# Editing a minibinder against FCHO1

The starting design is an 80-residue helical minibinder with no reliably predicted position on its target, human F-BAR domain only protein 1 (FCHO1).

Target sequence: MSYFGEHFWGEKNHGFEVLYHSVKQGPISTKELADFIRERATIEETYSKAMAKLSKLASNGTPMGTFAPLWEVFRVSSDKLALCHLELTRKLQDLIKDVLRYGEEQLKTHKKCKEEVVSTLDAVQVLSGVSQLLPKSRENYLNRCMDQERLRRESTSQKEMDKAETKTKKAAESLRRSVEKYNSARADFEQKMLDSALRFQAMEETHLRHMKALLGSYAHSVEDTHVQIGQVHEEFKQNIENVSVEML

Starting binder: SPDKITELKNLIRKLEDILNQAREGNPRTLFDALRKVAELEHLIIDAAEQTGDEDAIFKALDALYQAIRAVSELRDKLNG

Backbone model:
Amino acid sequence: MSYFGEHFWGEKNHGFEVLYHSVKQGPISTKELADFIRERATIEETYSKAMAKLSKLASNGTPMGTFAPLWEVFRVSSDKLALCHLELTRKLQDLIKDVLRYGEEQLKTHKKCKEEVVSTLDAVQVLSGVSQLLPKSRENYLNRCMDQERLRRESTSQKEMDKAETKTKKAAESLRRSVEKYNSARADFEQKMLDSALRFQAMEETHLRHMKALLGSYAHSVEDTHVQIGQVHEEFKQNIENVSVEML
Amino acid sequence: SPDKITELKNLIRKLEDILNQAREGNPRTLFDALRKVAELEHLIIDAAEQTGDEDAIFKALDALYQAIRAVSELRDKLNG
Repeated sequence: MSYFGEHFWGEKNHGFEVLYHSVKQGPISTKELADFIRERATIEETYSKAMAKLSKLASNGTPMGTFAPLWEVFRVSSDKLALCHLELTRKLQDLIKDVLRYGEEQLKTHKKCKEEVVSTLDAVQVLSGVSQLLPKSRENYLNRCMDQERLRRESTSQKEMDKAETKTKKAAESLRRSVEKYNSARADFEQKMLDSALRFQAMEETHLRHMKALLGSYAHSVEDTHVQIGQVHEEFKQNIENVSVEML
Repeated sequence: SPDKITELKNLIRKLEDILNQAREGNPRTLFDALRKVAELEHLIIDAAEQTGDEDAIFKALDALYQAIRAVSELRDKLNG
């Protein structure tokens, strides 16, 4: 028996319904991540375009005189900043493709899971049928035993005694078959539930692993861009220092 | 449908109530509860399938599995 099967039914505070609800949230959360990253990419693109326009206007602006070398340093730095945000936009757009690709794989797995539910429902229907029959079969057997005992006490004819014995034997056989059917149906249903629970757990583990990797990629892309922005600003400060006031 | 989902929830609640009462009752009460559980299992399955709602079907499957485990616990209590 796997670790999940051993702990799902007896030792941990989680149920099949809770696990299923978590699994169902997976495709929803994947879509929400894609939407979030898409909006972030739009923000970065808007920033990039606005900064690029500002730099272009600076190129067409007022004559700068002796300030011109410093103005050019400022304009070039502004262009480089716009490019940093454009590059982040492109990285985020590529990441959205990865999120959507995972989402398609995820939906295929969820479709297979839905098909397995049909098999589990069939097993439950069989169990329901035999569960209703078992108490009736037991009661019928007990009643036949009581009838046989009553007739024995009443000193009834051998013909009547033989008839009652036959009814009791038939009821005993029917009860034995009902017990066997119940045990078989119960075992089949329990196995199907175990298999479904293991599949749901595997789906949740796969989902968390993929979501962690996707968020990690997002974090790396943002971090790399911030490092590049810092380098642009350091170059800007150094280029300011390189412009001599004596020559101005 | 909303009506069938409400019916299913009510049936599951009845099942849970019967099992909880059976855990606290005497052996005669346990036997009657187990008989009622068997009757409710059929109704719960039928109601769940009629909803056409995947969430409702899995809720019913979970409830039925918990009922099977509870029956096993109650039978152990009767034997102990």

All structures and outcomes here are computed, and none has been confirmed by experiment. Each variant edits the best binder so far, called the reference, and is compared with it.

## A38E

Would dropping A38E mean missing a better binder? Yes, predicted binding is far better, and this variant becomes the reference. The binder now settles into place, with E38 on its second helix forming a salt bridge to target R138 and resting against target Y182. Glutamate offers reach and charge that alanine lacks, which probably helps anchor it.

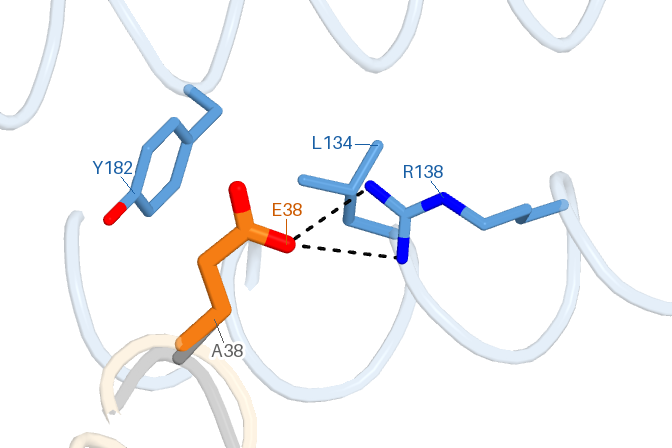
A38E near target L134, R138 and Y182, with the old side chain gray, the new one orange and target residues blue. In every panel, a dashed line is a polar contact in that particular model; the description keeps to bonds found in a majority of the models.

## F31W and F58W

What do F31W and F58W do to affinity? They sharply reduce predicted affinity. In the reference, F31 has no lasting target contact, while F58 on the third helix lies against target F16 and Y20. The variant cannot be placed reliably. Tryptophan may be too bulky at 58, though neither edit is tested alone.

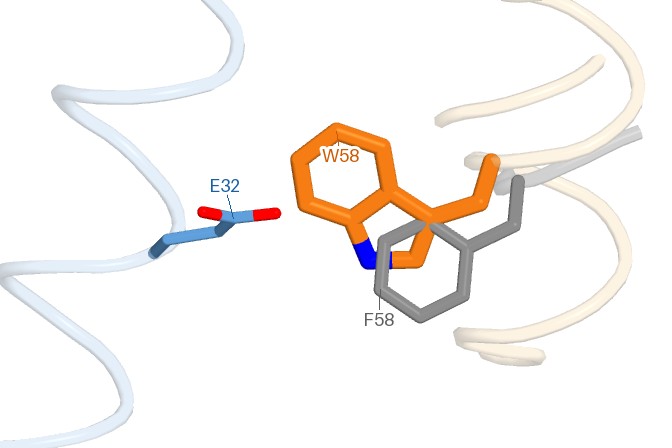
F58W near target E32, with the old binder overlaid on the new pose.

## L61Q

How does L61Q affect affinity? Modelled affinity decreases greatly. L61 sits among target F16, V124, F189 and M193, and with glutamine the binder's position becomes uncertain. A polar amide probably fits poorly in this hydrophobic patch.

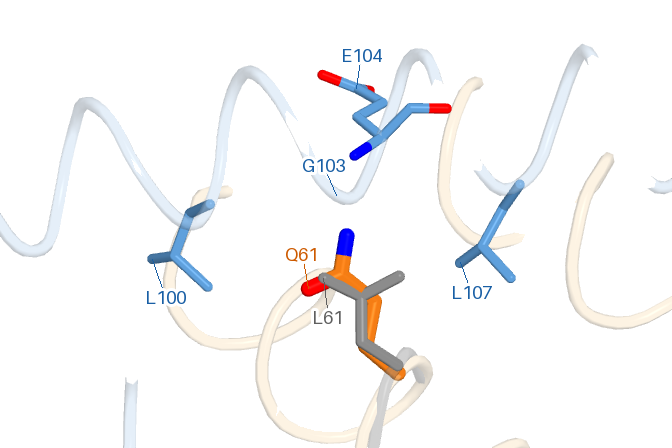
L61Q overlaid in the new pose, near target L100, G103, E104 and L107.

## F58M and Y65F

Would discarding F58M with Y65F cost us a better binder? No, predicted binding declines steeply. The reference sets F58 against target F16 and Y20, and Y65 against target E190 and M193. Changing both leaves no dependable pose, and the loss cannot be assigned to either edit.

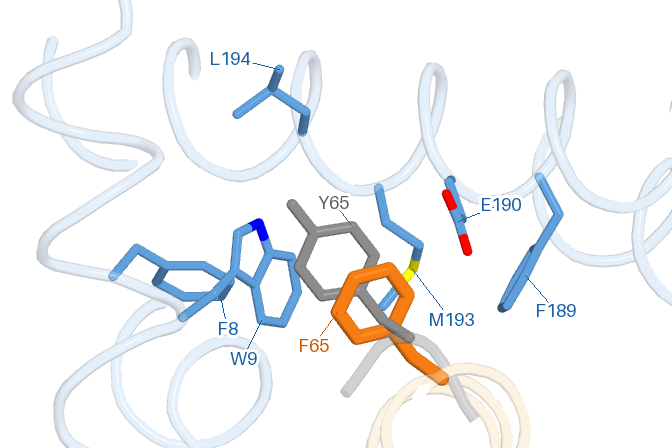
Y65F with target F8, W9, F189, E190, M193 and L194.

## E38A and H42E

What happens to affinity with E38A and H42E? It is predicted to fall. In the reference, E38 pairs with target R138, and H42 touches target S131 and Q132. The variant has no clear placement, possibly because alanine cannot make the salt bridge.

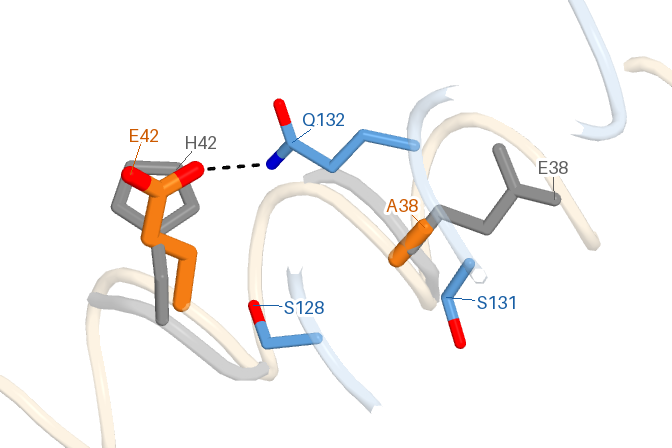
E38A and H42E overlaid in the new pose, near target S128, S131 and Q132.

## H42E

What is the effect of H42E alone? Computed affinity increases greatly, giving a new reference. Where histidine leaned on target S131 and Q132, glutamate makes a hydrogen bond to Q132, whose amide suits a carboxylate partner. The binder also shifts: E38 leaves target R138 for S131, and binder E41 meets target L127 and S128. The previous variant differs only in having A38, so E38 matters in this setting.

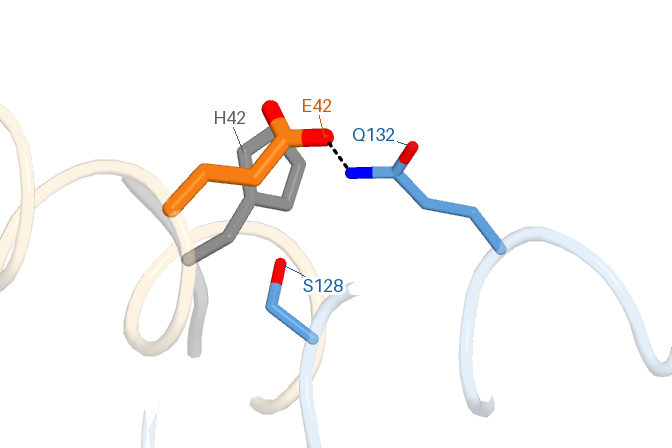
H42E overlaid in the new pose, near target S128 and Q132.

## F31L, L34F and Y65F

Would we miss a better binder by skipping F31L, L34F and Y65F? No, predicted binding is about the same, and the reference stays. Position 31 still has no stable partner, while F34 gains contact with target Y182. F65 keeps tyrosine's contacts with target F189, E190 and M193 and adds L194. More contacts need not mean a better design.

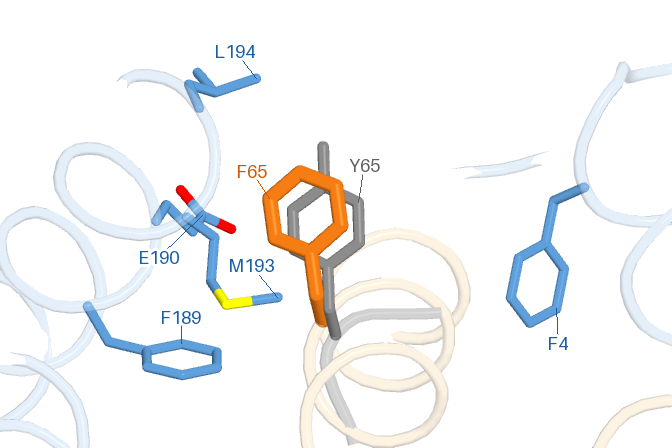
Y65F with target F4, F189, E190, M193 and L194.

## R35E, E38A, Y65F and S72E

What do R35E, E38A, Y65F and S72E do to affinity? They leave predicted affinity roughly unchanged and are not kept. Position 35 stays out of steady contact, A38 only grazes target S131 and Q132, and F65 adds target F4. E72 gains a salt bridge to target R186 but lies near the negative target E190, so gains and losses may cancel.

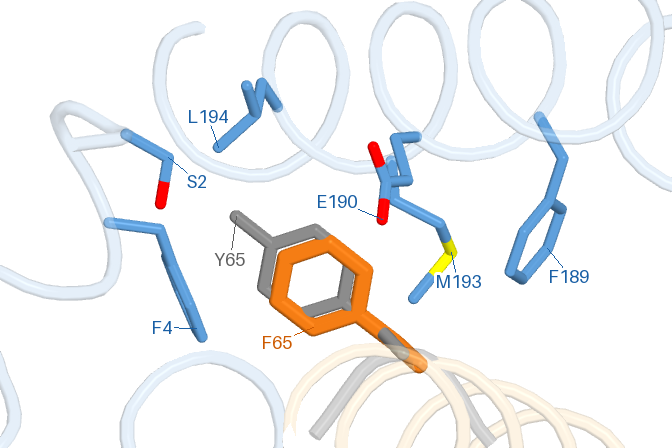
Y65F with target S2, F4, F189, E190, M193 and L194.

## F31D and E38A

How does affinity respond to F31D and E38A? Modelled affinity probably decreases. Neither residue at 31 holds a target contact, alanine at 38 loses most of the contact with target S131, and the binder shifts. Either edit could contribute.

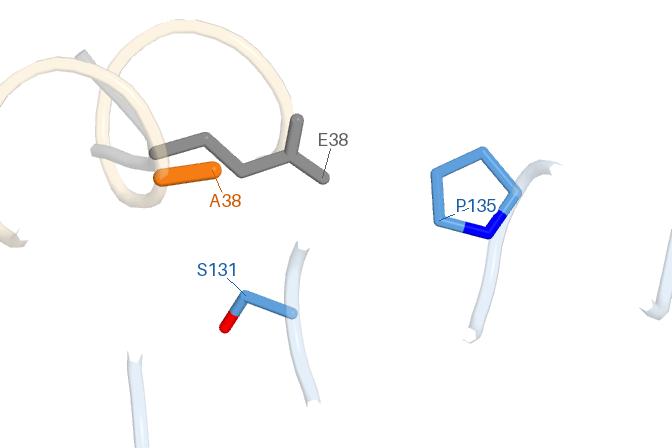
E38A with target S131 and P135.

## F58L

Would leaving out F58L mean losing a better binder? No, binding is expected to be far weaker. F58 nestles among target F16, Y20, V117 and F200, whereas the leucine variant finds no convincing pose. Leucine is hydrophobic too, so its shorter, branched shape may be the problem.

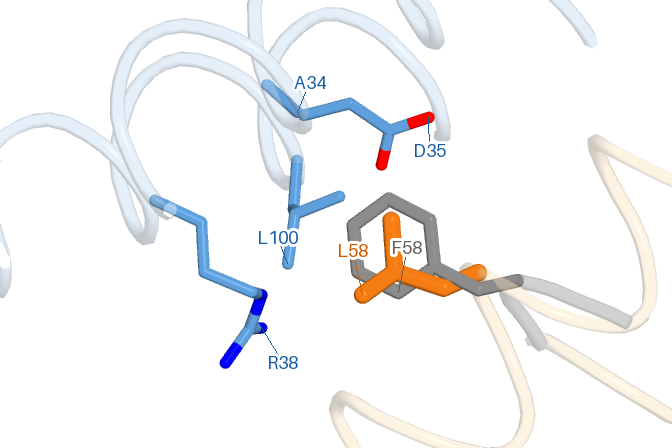
F58L overlaid in the new pose, near target A34, D35, R38 and L100.

## L34F and E41M

What do L34F and E41M do to affinity? They reduce it in the prediction. Position 34 makes no consistent contact before or after. M41 still lies against target L127 and S128 but lacks glutamate's hydrogen bond to target S131. Binder E54 also loses its salt bridge to target K114. This variant cannot separate the two edits.

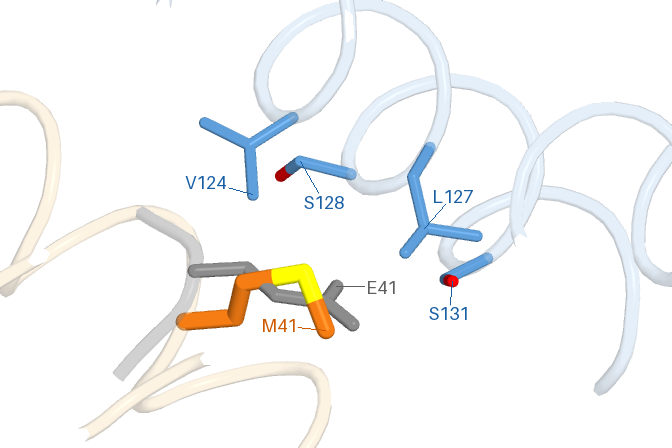
E41M with target V124, L127, S128 and S131.

## E41M, F58M and Y65F

What effect do E41M, F58M and Y65F have together? Predicted affinity increases, and all three enter the reference. M41 adds target V124 to its contacts, M58 keeps phenylalanine's neighbors, and F65 adds target L194. Target S131 now forms a hydrogen bond with binder E38 instead of E41.

Broader hydrophobic packing may explain the gain, but no single edit can take credit. F58M with Y65F fared badly before E41M and H42E were present, so the pair's effect appears to depend on the surrounding sequence.

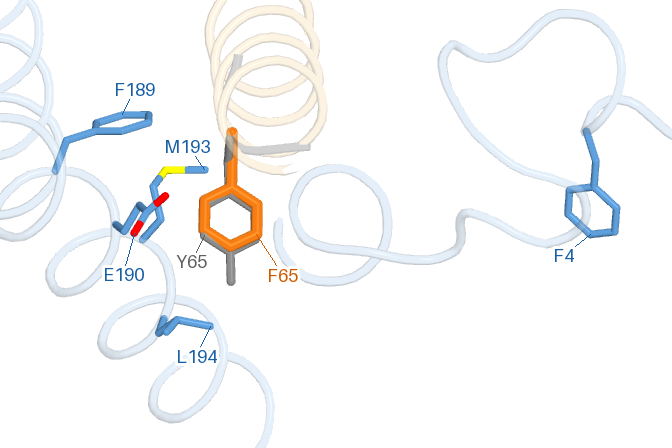
Y65F with target F4, F189, E190, M193 and L194.

## F31L, E38A and E42H

Would setting aside F31L, E38A and E42H forfeit a better binder? No, computed binding declines sharply. Position 31 remains without a steady partner. A38 touches target S131 and Q132, and H42 brushes target S128 and Q132, but both glutamates' hydrogen bonds are gone, a likely reason for the drop.

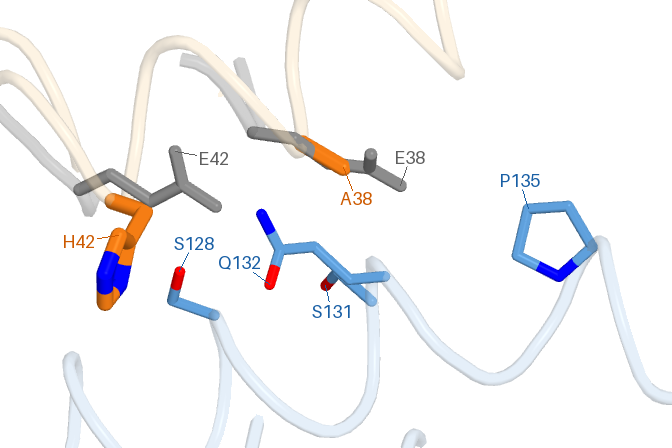
E38A and E42H with target S128, S131, Q132 and P135.

## F31W and L43Q

What becomes of affinity with F31W and L43Q? Predicted affinity falls. Neither position holds a target contact before or after, yet the binder moves and M41 leaves target V124, L127 and S128. The effect may be indirect, through the packing of the binder's own helices.

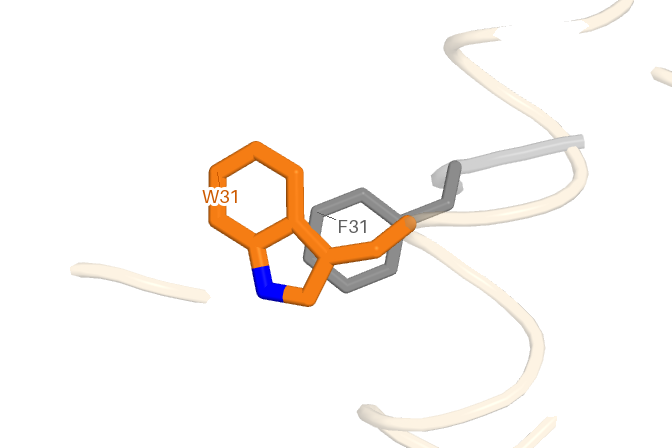
F31W, with no target residue close enough to draw.

## L34F

How does L34F alone affect affinity? Modelled affinity decreases, so the reference stands. Neither side chain steadily engages the target. Target W9 trades contact with binder Q66 for binder I12 and E16, but the contacts do not clearly explain the decline.

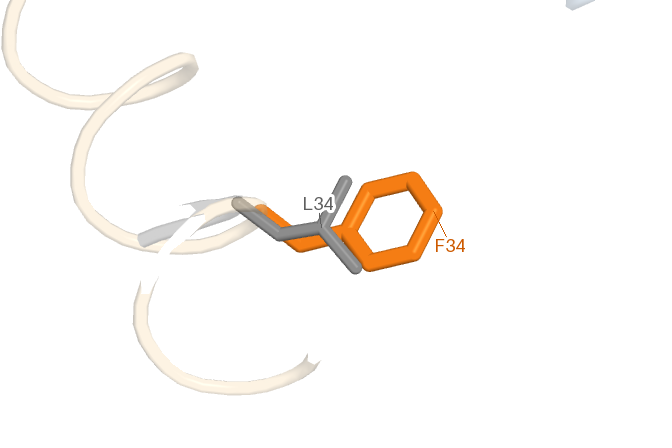
L34F, with no target residue close enough to draw.

## What FCHO1 wants from a binder

The best design carries A38E, E41M, H42E, F58M and Y65F. It has a confidently modelled interface and is predicted to bind far better than the start.

Final binder: SPDKITELKNLIRKLEDILNQAREGNPRTLFDALRKVEELMELIIDAAEQTGDEDAIMKALDALFQAIRAVSELRDKLNG

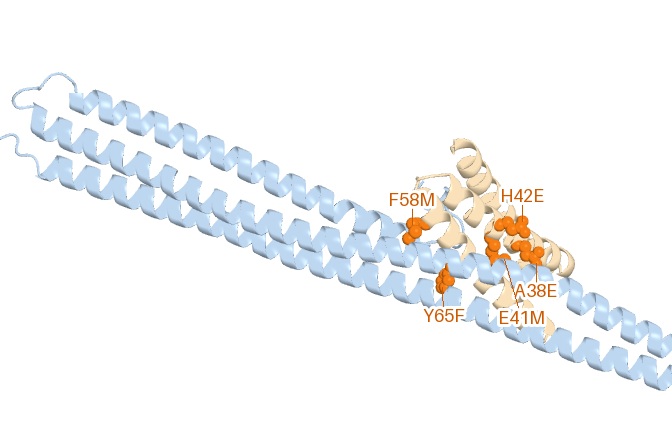
The final complex, with the target pale blue, the binder pale orange and side chains changed from the start as orange spheres.

The predictions favor a hydrophobic face on the binder's third helix. M58 lies among target F16, Y20, V117 and F200, L61 meets target T120, L121 and M193, and F65 covers target F189, E190, M193 and L194. Position 58 accepts phenylalanine or, in the final setting, methionine, and 65 can hold phenylalanine or tyrosine. Nearby, binder E54 and D55, never edited, form salt bridges with target K114 and K24.

On the second helix, the predictions favor glutamates at 38 and 42, hydrogen bonded to target S131 and Q132. Each gives a large gain as a single edit. M41 lies against target V124, L127 and S128, but is part of an improvement only alongside M58 and F65.

They disfavor glutamine at 61, leucine at 58 and removing both glutamates, and they cast doubt on tryptophan at 58. Positions outside the interface also call for care, since L34F alone and F31W with L43Q both lower predicted affinity.